# Side-chain changes in a nanobody designed against a Microbacterium monooxygenase

## The starting interface

The starting design is a 121-residue nanobody (VHH) modelled on an antibiotic biosynthesis monooxygenase from Microbacterium. All structures and binding outcomes here are computed predictions, not measurements.

Target sequence: MSELTGVGRFTFKDGQVEEFKRLSERCMQIVREQDTGTLQYDIFVSDDQSEAVVIERYRDSKAHTEHLEHIGPDLLNAVIATTATVEGWTLGNPTEEVRQKLADTEVRLLPTFLSLNGDA

Starting nanobody: QVQLQESGGGLVQAGGSLRLSCAASRSLDREFLVNWYRQPPGMQRELVATILGNDRTEYADSVKGRFTISRDRARNTVYLQMNSLKPEDTGVYYCNAIKVGDSPWAIRRYWGQGTQVTVSS

The predicted pose of the binder on its target:
Amino acid sequence: MSELTGVGRFTFKDGQVEEFKRLSERCMQIVREQDTGTLQYDIFVSDDQSEAVVIERYRDSKAHTEHLEHIGPDLLNAVIATTATVEGWTLGNPTEEVRQKLADTEVRLLPTFLSLNGDA
Amino acid sequence: QVQLQESGGGLVQAGGSLRLSCAASRSLDREFLVNWYRQPPGMQRELVATILGNDRTEYADSVKGRFTISRDRARNTVYLQMNSLKPEDTGVYYCNAIKVGDSPWAIRRYWGQGTQVTVSS
Repeated sequence: MSELTGVGRFTFKDGQVEEFKRLSERCMQIVREQDTGTLQYDIFVSDDQSEAVVIERYRDSKAHTEHLEHIGPDLLNAVIATTATVEGWTLGNPTEEVRQKLADTEVRLLPTFLSLNGDA
Repeated sequence: QVQLQESGGGLVQAGGSLRLSCAASRSLDREFLVNWYRQPPGMQRELVATILGNDRTEYADSVKGRFTISRDRARNTVYLQMNSLKPEDTGVYYCNAIKVGDSPWAIRRYWGQGTQVTVSS
């Protein structure tokens, strides 16, 4: 089983950072209540609130997919609607199914080169 | 792949109305949000209106009460109804669709070619 890490960097439309934060609290509640394979879900906001970084780590590709099913498209839509720019990375070795879903997106997939936790 | 084609632009006198259309080459389901942007002459592109996958709408302050964004799912088309037009509404209007992927940061953006709107005084 290969862990997956997602990293997102966001900037915001004018006046939208508080809505981003509110929606992020909803996402966190869903993770706490419904996800079973999410190992890390951290949201960081710069001091001037001009940007945020989200780090998400999943036990495997199945856990990643289940998280997205729990969040759903409406909440994802709402989050993206607050942003001016989005940069994204998926780090690790997803299954072919997940790889295909990411292929048409702007996300960058970087496979594992070295990991402190050793072989998966 | 999604292709977007804007239409409905033109020359109109101040106080008039236009309806812009953004026709998509495929269904824009709940994974898609759609924006209208405009680029005034000599200025940067600015957001005008957004319709979310669940049909919630948002507007720039400068157009609230005058513009309405809507969606016809059967025709794969998003509209921008522009009423009480002013010369400052002049610009190239662009349709932009964003597919939210399998995460908030896994998105894909599609742009139309733009349609010219000119509002004369």

Numbering is sequential along each chain and follows no antibody scheme. The nanobody's CDR1 and CDR2 loops lie against a helical stretch of the target, from P73 to A81. CDR3 reaches further, placing its W105 against target strand residues V7, G8, F10 and E56, while its R108 and R109 form salt bridges with target D104 and E106. Each mutant is compared with the parent sequence, the best design up to that point.

## CDR1 and CDR3

The first mutant is R30T/G101A. In CDR1, R30 packs against target P73 and D74 and forms a salt bridge with D74, while G101 in CDR3 grazes target L76. Introducing the pair is predicted to lower binding. T30 keeps only a backbone hydrogen bond to target N77, and A101 brushes target K101 and T105. The lost charge pair is a plausible cause, although this mutant cannot separate the two changes.

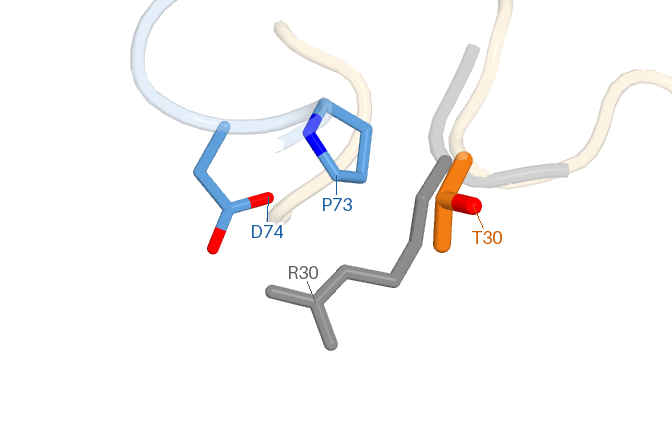
R30T beside target P73 and D74, with the old side chain in gray, the new one in orange and target residues in blue. Here and below, any dashes link polar atoms that lie close in one sampled model; some don't hold up in repeat predictions, and the text doesn't count them.

E31W/R109N replaces a CDR1 glutamate that skims target P73 and N77, and the CDR3 arginine paired with target E106. Predicted binding is stronger than for the parent sequence, and both changes are carried forward. W31 packs against target L68, G72, P73 and L76, whereas N109 loses the salt bridge and hardly meets E106. Elsewhere, nanobody Q1 gains a hydrogen bond to target D104. Covering a largely nonpolar patch with an indole ring may explain the gain, but neither change is tested alone.

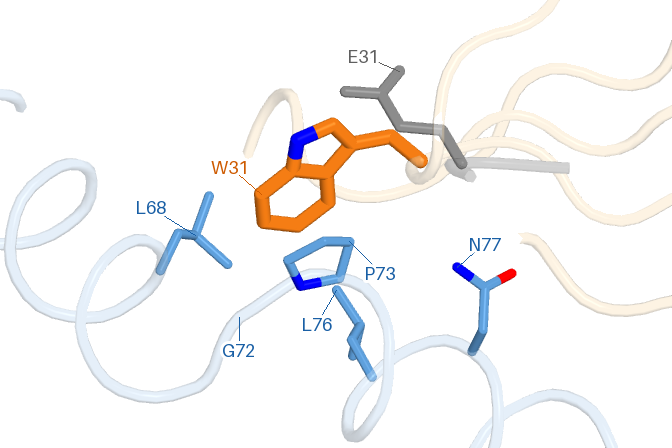
E31W with target L68, G72, P73, L76 and N77.

## The CDR3 loop

V100F enlarges a side chain resting on target L76 and I80. The computed verdict on binding is neutral, and valine stays. F100 retains both contacts and adds target N77, but the nanobody's W31 loses L76. The ring may simply trade one contact for another.

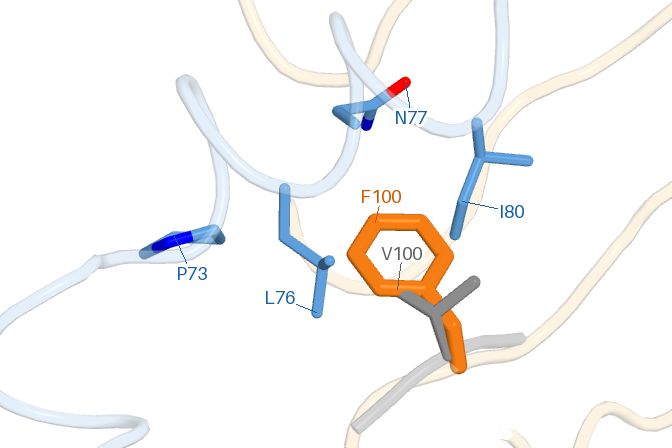
V100F with target P73, L76, N77 and I80.

I107K puts a charge where isoleucine packs against target V86. Its predicted effect on binding is unfavorable. K107 lies against target I80 instead, and the nanobody's W31 loses target L68 and L76. Lysine probably suits these nonpolar surroundings poorly, since its charged tip needs water or a polar partner.

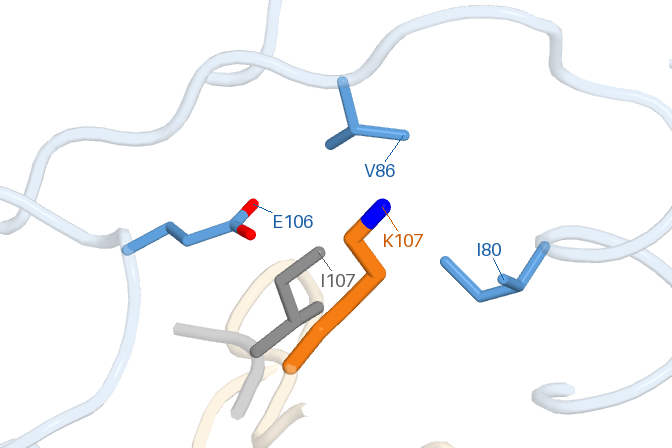
I107K with target I80, V86 and E106.

G101S adds a small polar side chain at a position in light contact with target H64, L68 and L76. The prediction amounts to a neutral change, and glycine is kept. S101 only grazes L68, and nanobody R108 loses a hydrogen bond to the backbone of target K101. There appears to be room for serine but no partner for its hydroxyl.

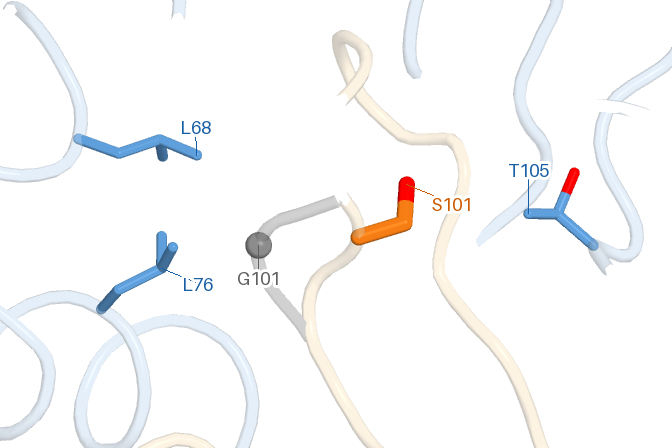
G101S with target L68, L76 and T105.

## CDR1 and CDR2 along the helix

R30I, made alone, removes the arginine that lies on target P73 and pairs with D74. Introducing it is expected to weaken binding. I30 preserves the P73 packing and the backbone hydrogen bond to target N77, but cannot form the salt bridge, which points to the charge as arginine's useful feature. The nanobody's Q1 also loses its bond to target D104, though that happens in the neutral V100F mutant too.

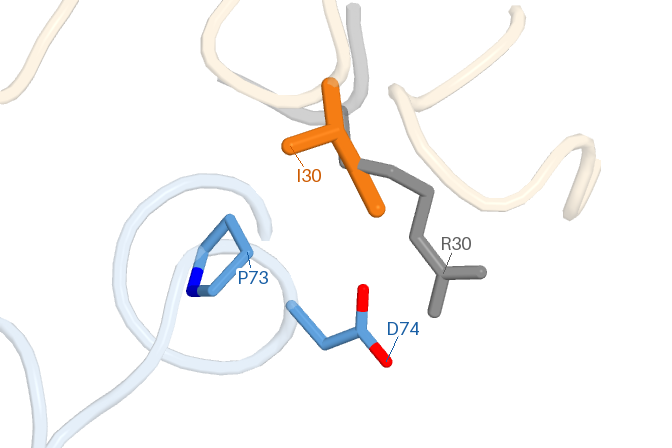
R30I with target P73 and D74.

L52V shortens a CDR2 residue that makes only glancing contact with target N77, A78 and A81. Modelled binding is far weaker than for the parent sequence. V52 has no persistent contact with the target, yet losing such light contacts hardly explains so large a drop. Valine branches close to the backbone and may disturb the shape of the loop.

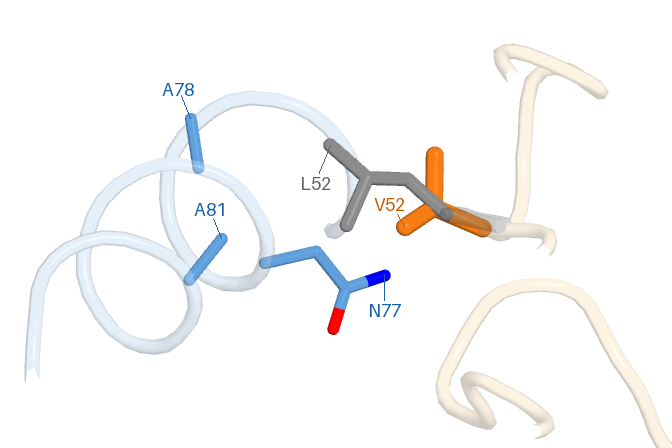
L52V with target N77, A78 and A81.

## The tip of CDR3

W105G removes a side chain that, in the parent sequence, packs against target G8, F10, V54, E56, L76 and I80 and hydrogen-bonds to E56. The predicted verdict is neutral, and tryptophan is retained. G105 forms a backbone-to-backbone hydrogen bond with target W89, while nanobody S103 and P104 gain hydrogen bonds to target T90. The loop seems to compensate by settling along a target strand, so an extensively packed residue is not necessarily indispensable.

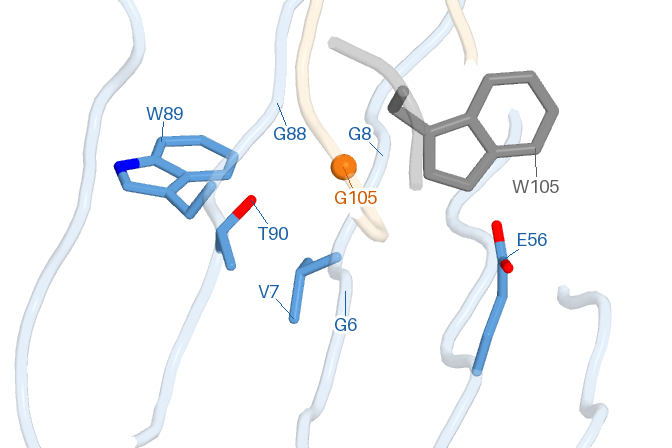
W105G with target G6, V7, G8, E56, G88, W89 and T90.

S103G trims a serine that loosely borders target L4, H64, T90, V98 and L102. The computed effect on binding is favorable, and the change joins the parent sequence. G103 only brushes target H64 and L102, while the nanobody's W105 gains packing against target V79. Glycine may let the loop turn more easily and seat the tryptophan better, or it may spare the cost of burying an unpaired hydroxyl.

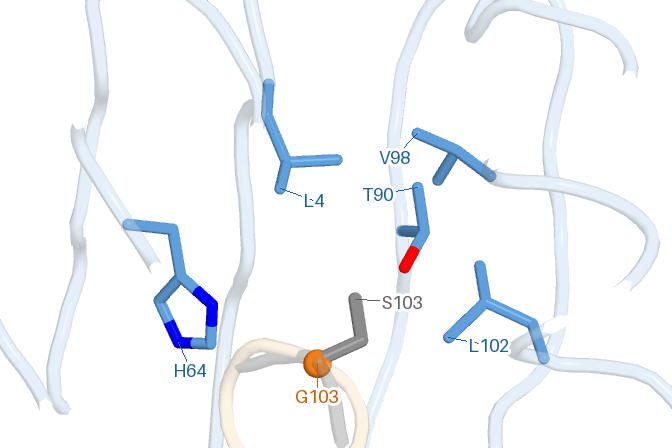
S103G with target L4, H64, T90, V98 and L102.

## CDR2 and its CDR1 neighbors

L52M returns to the leucine that skims target N77, A78 and A81. In sum, predicted binding is about unchanged, and leucine stays. M52 packs against N77 and A81, and a backbone hydrogen bond to N77 passes from nanobody R30 to G53. Together with the valine result, this suggests that the position needs a longer side chain without branching next to the backbone.

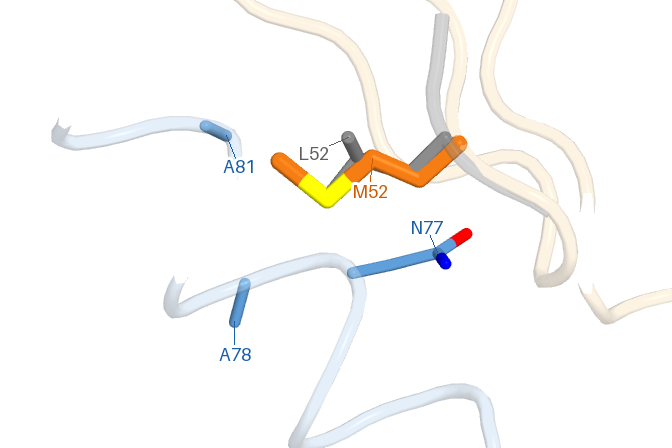
L52M with target N77, A78 and A81.

E58V replaces a CDR2 glutamate in marginal contact with target A81. Introducing it is predicted to leave binding intact, and it is not adopted. V58 makes no lasting target contact, although nanobody L52 now packs against target N77. The position is probably too peripheral for this loss of charge to matter.

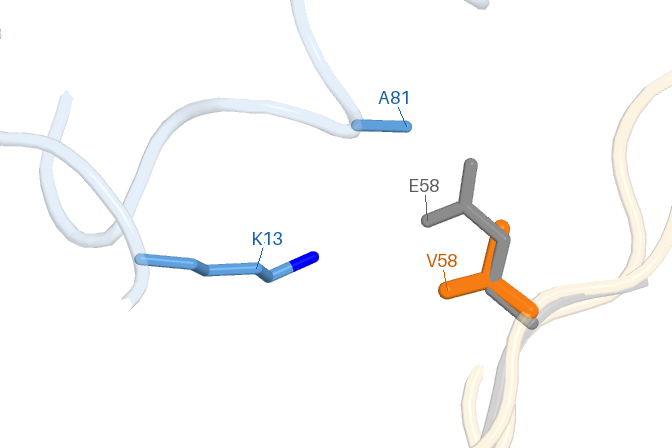
E58V with target K13 and A81.

R30L/F32V changes the arginine paired with target D74 and a nearby phenylalanine that grazes target N77. Computed binding is weaker than for the parent sequence. L30 retains target P73 but loses both the salt bridge and the backbone hydrogen bond to N77, while V32 remains marginal. A contribution from F32V cannot be excluded, but the result matches the other mutants that lack R30.

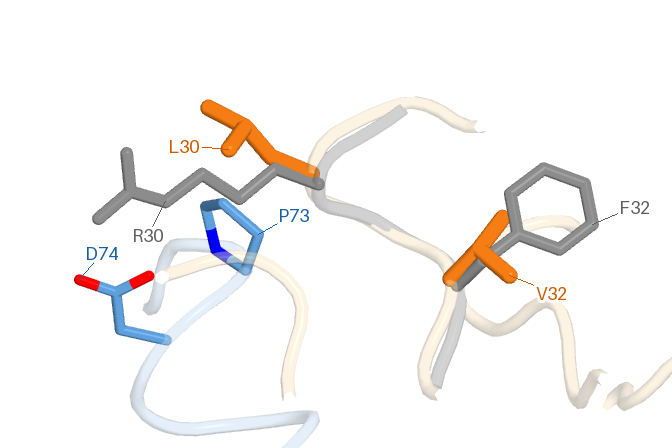
R30L/F32V with target P73 and D74.

F32H swaps the same phenylalanine, with its slight contact to target N77, for a smaller, polar ring. The modelled verdict is neutral, and phenylalanine remains. H32 touches N77 just as lightly, and the backbone bond to N77 again moves from nanobody R30 to G53. This side chain seems to contribute little directly.

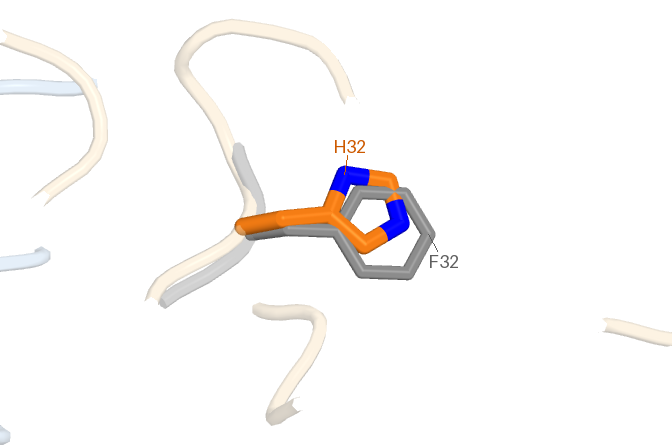
Close-up of F32H, with no target residue near enough to be drawn.

N54G removes a CDR2 side chain that packs against target D74. The expected effect on binding is unfavorable. G54 scarcely reaches D74, so lost packing is a likely cause, perhaps along with a more flexible loop.

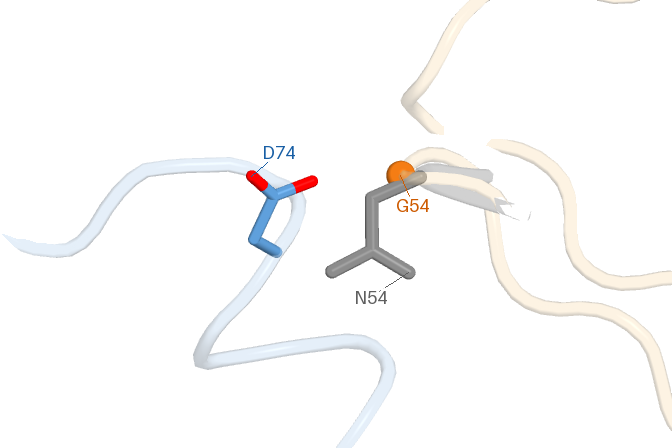
N54G with target D74.

## CDR3 near target residues 101 to 105

D102Y replaces an aspartate that lightly touches target K101, L102 and T105. The prediction is an improvement, and the change is kept. Y102 packs against target T105 and makes a backbone hydrogen bond to target H64. Elsewhere, nanobody L52 and G53 engage target N77 and I98 regains target I80, while P104 loses target L4, G6 and Y58. The ring probably offers more packing surface, and removing a negative charge near target D104 may also help.

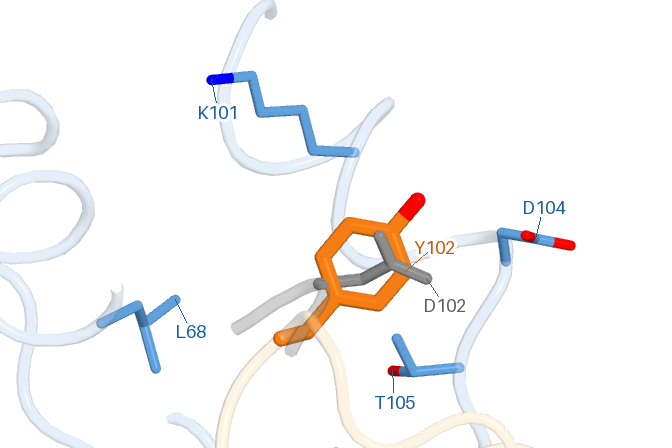
D102Y with target L68, K101, D104 and T105.

## What the target favors

The best design overall carries E31W/D102Y/S103G/R109N. It is predicted to bind far better than the starting design, and its interface is modelled with confidence.

Final nanobody: QVQLQESGGGLVQAGGSLRLSCAASRSLDRWFLVNWYRQPPGMQRELVATILGNDRTEYADSVKGRFTISRDRARNTVYLQMNSLKPEDTGVYYCNAIKVGYGPWAIRNYWGQGTQVTVSS

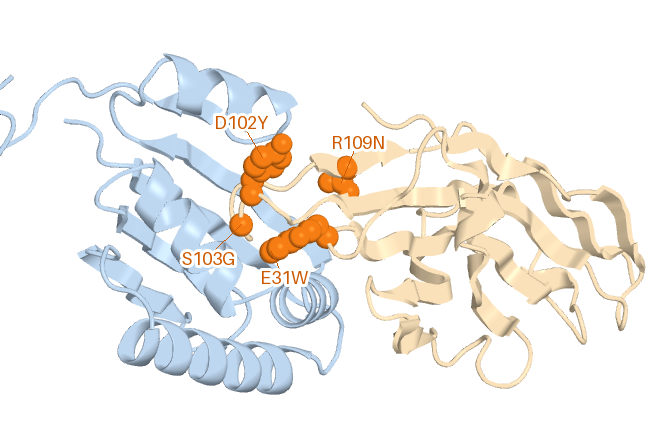
The final complex, with the target in pale blue, the nanobody in pale orange and side chains that differ from the start as orange spheres.

Along the target's helical face, the predictions favor arginine at nanobody position 30 to pair with target D74, asparagine at 54 to pack beside it, and leucine or methionine at 52 near target N77. Tryptophan at 31 covers the patch formed by target L68, G72, P73 and L76, although its benefit is seen only together with R109N.

In CDR3, they favor tyrosine at 102 against target T105, glycine at 103, and nonpolar isoleucine at 107 against target I80 and V86. Nanobody R108 pairs with target D104, though it is never varied, and N109 hydrogen-bonds to target E106 in the final model. W105 packs extensively but appears replaceable by glycine when the loop can rearrange, and positions 32, 58, 100 and 101 accept the single changes tried.

The predictions argue against an uncharged residue at 30, glycine at 54, lysine at 107 and, most strongly, valine at 52.